# Redesigning a minibinder against an OsmC family peroxiredoxin

The target was a bacterial OsmC family peroxiredoxin.

Target sequence: MSHISTVRYTGNLHNDLTHLQSGDTISTDAPTDNNGKGEAFSPTDLLATSLAACALTIMGMKADDLSVGLAGARAEVGKEMAANPRRVAKVTVDFYLNADLDERSRAVLEAAAHTCPVAKSLSADLVQEFVFHYE

Starting binder: NPLTLREAATMYISIDTMLDDLMDEIRLEGGADAEEMLEMIREIKQRVKEIFDVIFDAIERRERRERRRGGHHHRNQ

Predicted structure:
């Protein structure tokens, strides 16, 4: 199978997305500031959120290498739009990690977050801002 | 200027990522020797980690010594 997903436009600026291997589904709406209903992620919300998910996944792999636990880590994602053309200008990811992580683990995990494939695939003009909090 | 913990972590991740990229190229190419090459690279990645564990230990000892001298209250390194 060469395709990873399907996207079906169901009208009213809404799409149904199916991940073919698993059968999992996601919906998208246009955002309310672009004539949408805002009842689901917008496509650019998914793009921004995927950055955080990718970074956490890479950090999880490195946490395993370090034999430290990262389960329960979370992130809060911000998105800023630009005009001419309408595009994502900036994604901010606030990571919340366990305060018990030592300084070595913090340094390695923070470095790893920046290497994730989504981060490398986004436009060079899109500003990526990672902020790390230890609680 | 001595190497900081964050600088060392960045170097470690850079080397480790370059090795992952090489493994990805080997997987895409394929061929009769691919698995042997991948195993050799895994061994290299382990050795790099061991080297950096020693480097991290040395940096941490130096920074602990500096904190005991009382030079930098409320600073993180």

All structures and outcomes here were computed, and none was checked experimentally.

## Candidate 1: L5Q

Leu5, in the binder's first helix, rested against target Glu103. The L5Q variant's predicted affinity fell below that of the reference, initially the starting design. No reliable pose emerged, so the contacts could not explain the loss.

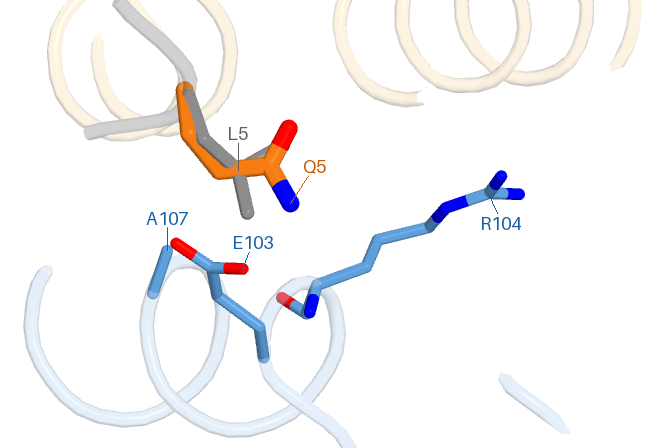
L5Q, with the old side chain gray, the new one orange, and target Glu103, Arg104 and Ala107 blue. Throughout, dashed lines are the polar contacts of just the one model drawn; the description keeps to bonds found in a majority of the models.

## Candidate 2: V54P+N76L

Neither Val54, in the binder's second helix, nor its loop residue Asn76 touched the target consistently. Expected binding was on par with the reference. Both replacements also lacked steady contacts, and new packing between binder Glu60 and target Arg104 brought no evident benefit.

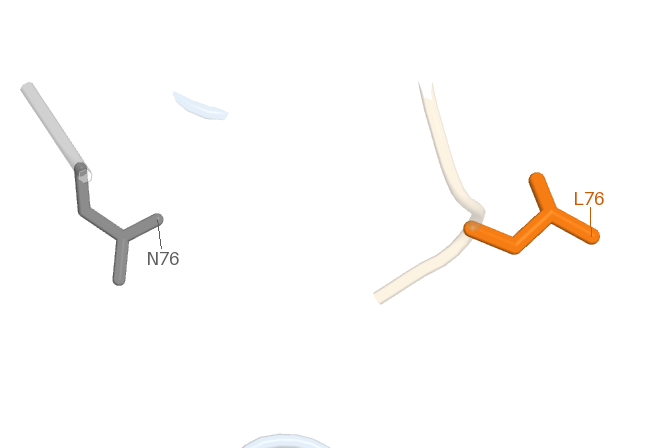
N76L, with the old binder laid onto the new pose and no target residue nearby.

## Candidate 3: L5E+N76D

Acids replaced binder Leu5, which lay against target Glu103, and the unengaged Asn76. Computed against the reference, binding was about flat. Glu5 sat near the like-charged Glu103, but packed against target Arg104 and hydrogen-bonded to its backbone, perhaps offsetting the repulsion.

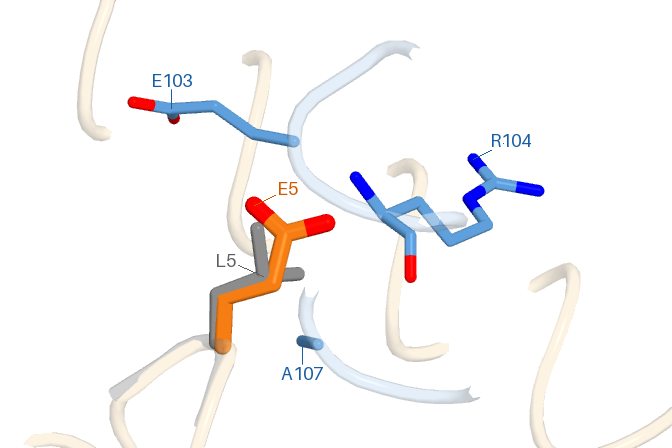
L5E beside target Glu103, Arg104 and Ala107.

## Candidate 4: T17V+K49L

Binder Thr17, in the first helix, grazed target Thr115 and Lys120, while binder Lys49, in the second, brushed target Asp65 and Leu66. The predicted outcome was an improvement, and this became the reference. Val17 packed against Thr115, whereas Leu49 kept only glancing contacts. Exchanging a hydroxyl for a methyl plausibly suited Thr115's own methyl group, although neither change was tested alone.

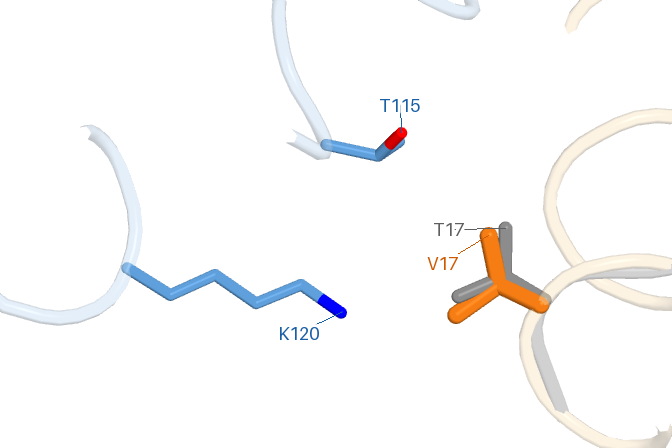
T17V beside target Thr115 and Lys120.

## Candidate 5: L5E+V17Q

Binder Leu5 and Val17 leaned on target Glu103 and Thr115, respectively. The takeaway was that modelled binding deteriorated. Glu5 still packed against Glu103, but Gln17 only skimmed target Thr115 and Lys120. Since L5E had been tolerated earlier, losing valine's compact nonpolar contact was the likelier cause.

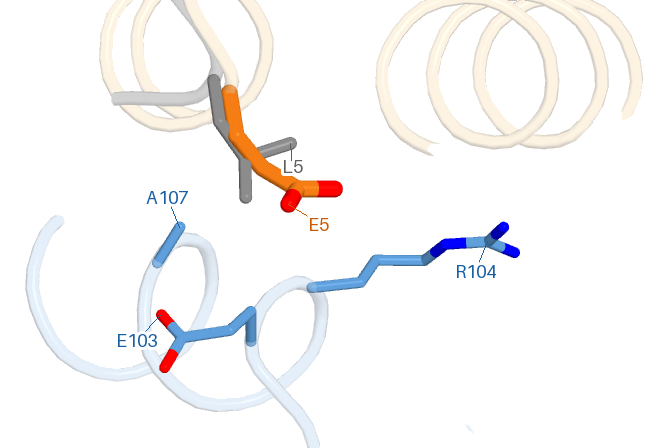
L5E near target Glu103, Arg104 and Ala107.

## Candidate 6: A9M+D57T

Ala9, in the binder's first helix, sat against target Ala107 and Val108; Asp57, in its second, formed a salt bridge with target Arg104. Given these changes, binding was expected to be greatly diminished. The binder could not be placed reliably. Crowding at position 9, the loss of the acid, or both could have been responsible.

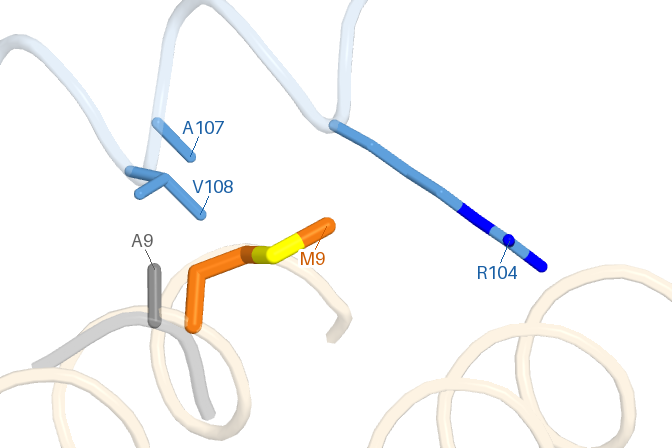
A9M with target Arg104, Ala107 and Val108.

## Candidate 7: Y12N+D16N+D57Y

On the binder's first helix, Tyr12 covered target Val108, and Asp16 paired with target Lys62 near the like-charged Asp65. Binder Asp57 bridged to target Arg104. Predicted affinity sank far below the reference. There was no dependable pose, perhaps because aromatic packing and charge pairing were removed together.

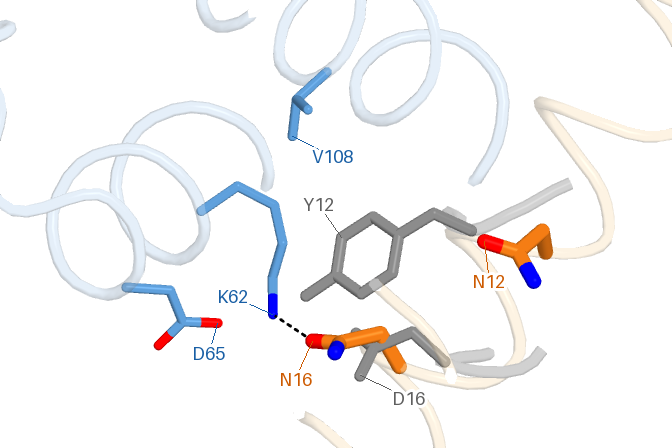
D16N and Y12N with target Lys62, Asp65 and Val108.

## Candidate 8: A9T

This change affected only binder Ala9, nestled against target Ala107 and Val108. Expected binding was much weaker than the reference's, with no convincing pose. Threonine adds little bulk, but it is branched and polar, which suggested that the helices approached too closely here to accept much beyond a methyl group.

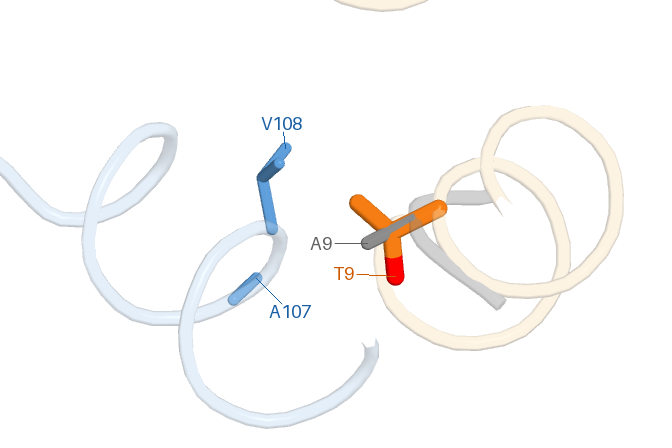
A9T facing target Ala107 and Val108.

## Candidate 9: A9R+D16Y+F56W

Binder Ala9 touched target Ala107 and Val108, and binder Asp16 paired with target Lys62. Phe56, on the binder's second helix, lay across target Arg104 and Val108. Against the reference, the computed effect was strongly negative. No pose was trustworthy. Every replacement was larger, and arginine at the sensitive position 9 was an obvious suspect, though not isolated.

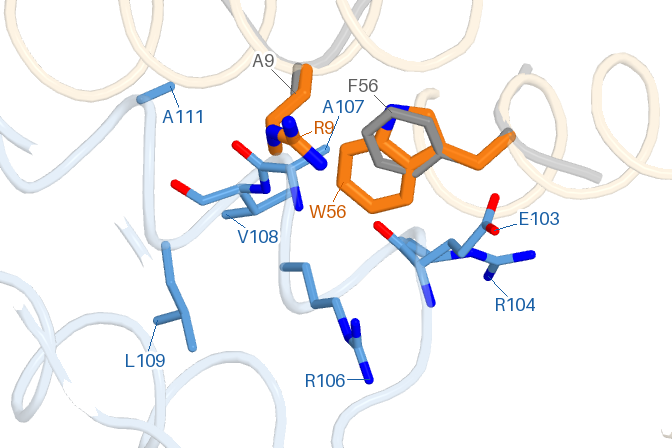
A9R and F56W laid onto the earlier pose, near target residues including Arg104, Ala107 and Val108.

## Candidate 10: I13V+D53E+D57M

Ile13, in the binder's first helix, reached target Lys62, Val108, Ala111 and Ala112; binder Asp53 and Asp57 both paired with target Arg104. The predicted result was a decline. Val13 retained only Ala111, while Glu53 and Met57 hardly reached Arg104. Binder Leu5 gained packing against Arg104, and binder Glu60 approached the like-charged target Glu103. Thinner central packing and lost salt bridges could both have contributed.

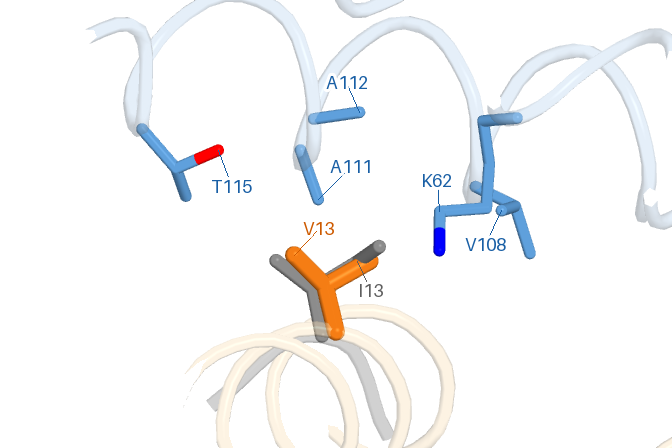
I13V among target Lys62, Val108, Ala111, Ala112 and Thr115.

## Candidate 11: N76L

The binder's loop residue Asn76 had no lasting target contact. In short, predicted binding held roughly steady, and the reference stayed. Leu76 found no partner either, consistent with a position outside the interface.

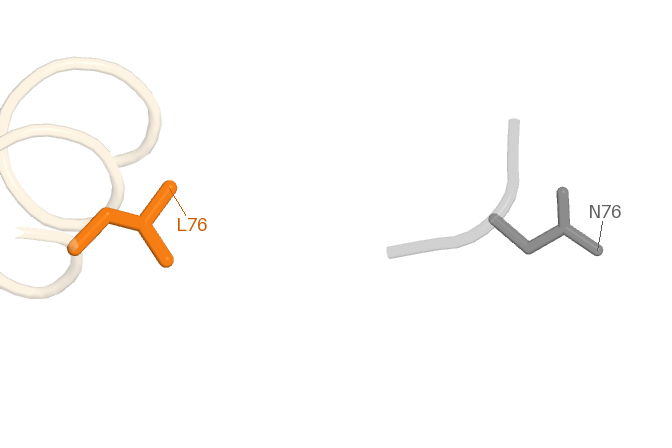
N76L, with the old binder superposed on the new pose and no target residue within range.

## Candidate 12: D16S+E43R+D53T

Binder Asp16 paired with target Lys62 but lay near target Asp65. On the binder's second helix, Glu43 had no steady partner and Asp53 bridged to target Arg104. With these changes, binding was expected to improve, and the candidate became the reference.

Ser16 hydrogen-bonded to Lys62, and binder Lys45 gained a salt bridge with Asp65. Arg43 stayed unengaged, and Thr53 merely grazed Arg104. Relieving repulsion near Asp65 while still holding Lys62 may have outweighed the lost salt bridges, but the credit belonged to the set.

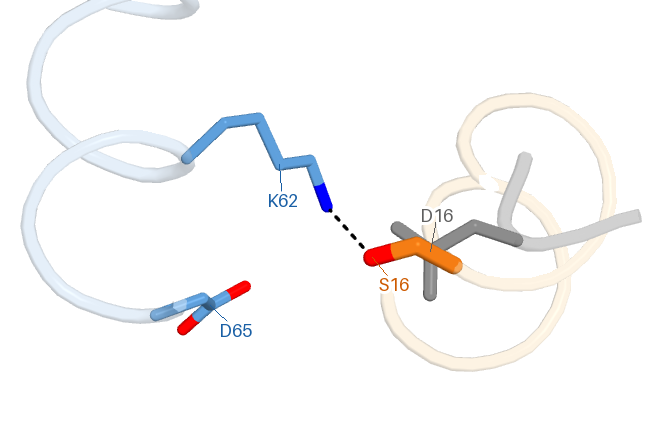
D16S beside target Lys62 and Asp65.

## Candidate 13: R6E+D20S+D57N

Binder Arg6 and Asp20, both in the first helix, and Asp57 formed salt bridges with target Glu110, Lys62 and Arg104, respectively. Predicted affinity dropped below the reference. Glu6 only brushed target Ala107, Ser20 lost steady contact, and Asn57 held Arg104 by a hydrogen bond. Binder Lys45 also lost its bridge to target Asp65. Weaker charge complementarity was the likely cost.

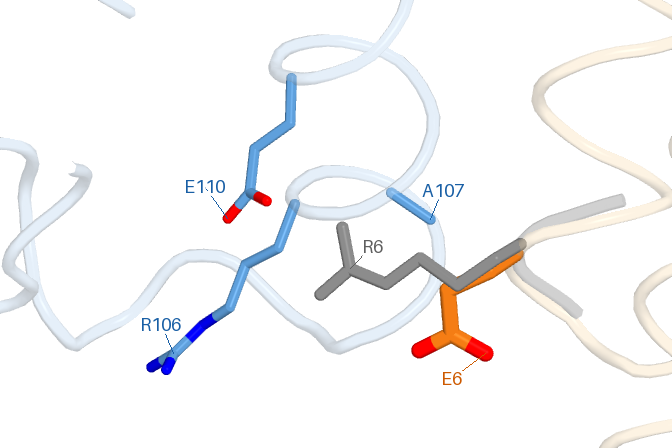
R6E with target Arg106, Ala107 and Glu110.

## Candidate 14: L5A+F56I+D57K

Binder Leu5, Phe56 and Asp57 all met target Arg104, with the leucine also touching target Glu103 and the phenylalanine target Val108. Binding was expected to be far weaker than the reference's. No credible pose remained. The changes probably stripped packing from around Arg104 while confronting it with a positive charge.

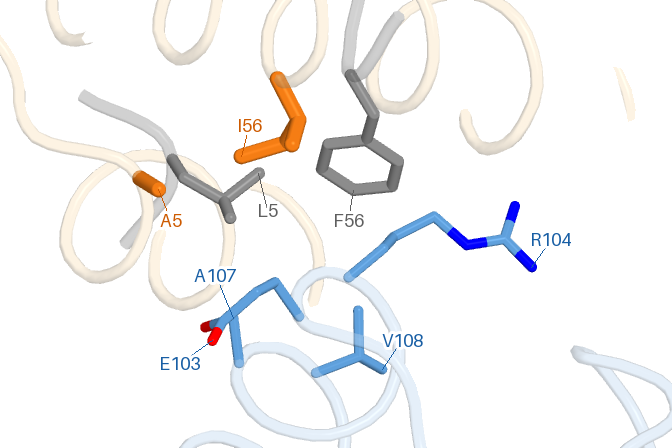
L5A and F56I with target Glu103, Arg104, Ala107 and Val108.

## Candidate 15: L5M+Y12F+K45N

Binder Leu5 contacted target Glu103 and Arg104, binder Tyr12 covered target Val108, and binder Lys45 paired with target Asp65 near the like-charged Lys62. The computed comparison with the reference was sharply negative. Met5 and Phe12 kept the same partners, but Asn45 disengaged and binder Ser16 lost its hydrogen bond to Lys62. Disrupting this polar network may have mattered, though the missing tyrosine hydroxyl and the flexible methionine could not be excluded.

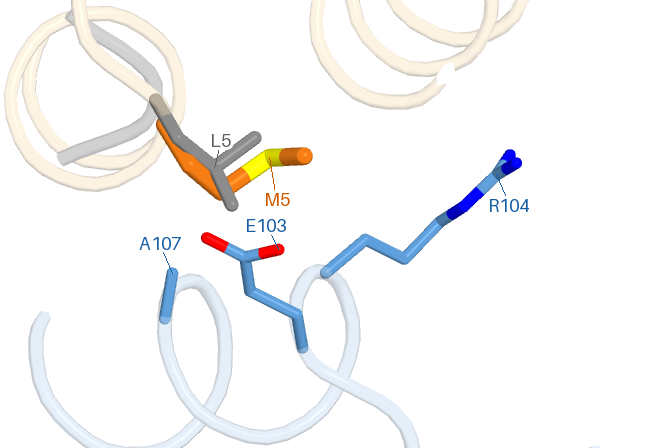
L5M beside target Glu103, Arg104 and Ala107.

## Candidate 16: F56M+D57F

Binder Phe56 rested on target Arg104 and Val108, and neighbouring Asp57 paired with that arginine. The predicted outcome was a steep decline, leaving the pose uncertain. Methionine presumably substituted poorly for a flat ring, and phenylalanine at 57 could not supply a countercharge; their effects were not separated.

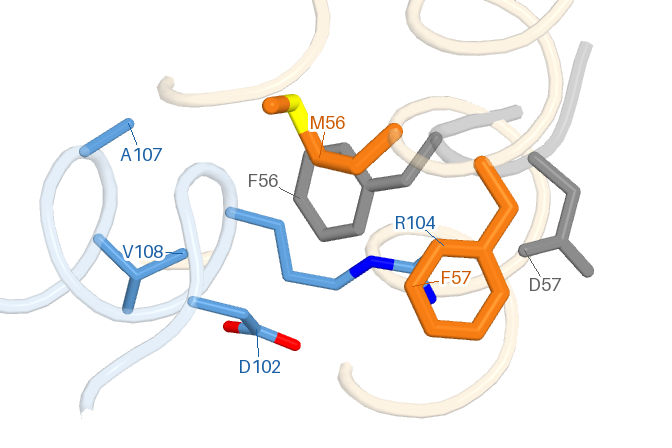
F56M and D57F laid onto the earlier pose, with target Asp102, Arg104, Ala107 and Val108.

## Candidate 17: M37Q

Met37, in the binder's second helix, made no consistent target contact. The upshot was that predicted binding improved greatly, making this the reference. Gln37 made no steady contact either, so the interface did not explain the gain. An effect on the binder's own fold was possible but speculative.

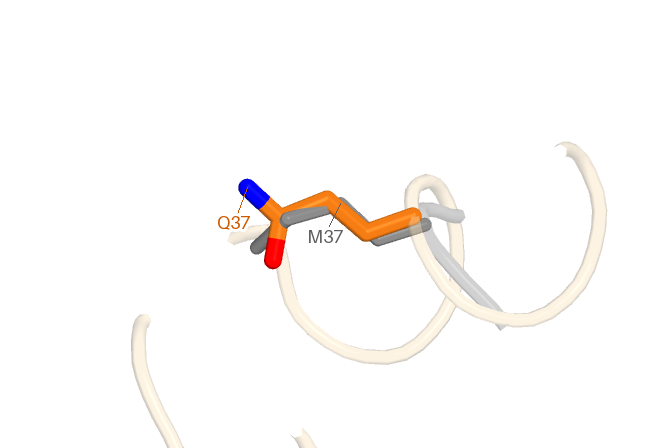
M37Q, with no target residue close enough to draw.

## Candidate 18: L49V+F56R+D57E

Binder Leu49 skimmed target Asp65 and Leu66, binder Phe56 lay over target Arg104 and Val108, and binder Asp57 bridged to Arg104. Given these changes, expected binding was severely diminished, and no reliable pose was found. Arginine at 56 plausibly traded aromatic packing for repulsion from Arg104, although the other changes may have contributed.

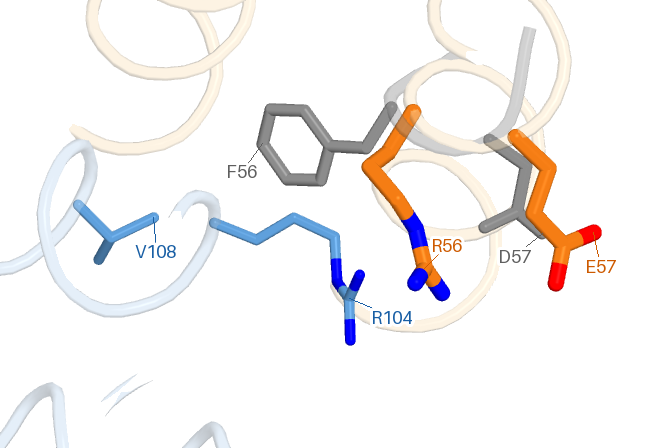
F56R and D57E with target Arg104 and Val108.

## The final design and what the target wants

The best design was candidate 17, carrying D16S+T17V+M37Q+E43R+K49L+D53T. Its interface was confidently modelled, and its predicted binding was far better than the starting design's.

Final binder: NPLTLREAATMYISISVMLDDLMDEIRLEGGADAEEQLEMIRRIKQRVLEIFTVIFDAIERRERRERRRGGHHHRNQ

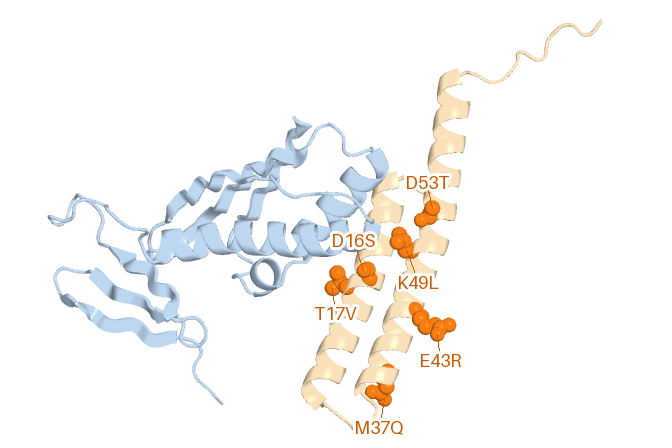
The final complex, with the target pale blue, the binder pale orange and the changed side chains as orange spheres.

The predictions favored a closely fitted nonpolar face against target Ala107, Val108, Ala111, Ala112 and Thr115. On the binder, that meant tiny Ala9, aromatic Tyr12 and Phe56, full-sized Ile13 and compact Val17. Binder position 5 accepted leucine or glutamate, but fared worse with glutamine.

Around that face, they favored complementary polar groups: binder Arg6 for target Glu110, binder Asp57 and Glu60 for target Arg104, binder Ser16 and Asp20 for target Lys62, and binder Lys45 for target Asp65. Away from the interface, glutamine was preferred to methionine at binder position 37, while position 76 seemed indifferent.

They disfavored enlarging binder Ala9, even to threonine. Every candidate that replaced binder Tyr12, Ile13, Phe56 or Asp57 also lost predicted binding, though always alongside other changes. Binder Asp53 could be spared in one combination, but the predictions argued against stripping target Arg104 of its aromatic neighbour or its salt bridge to Asp57.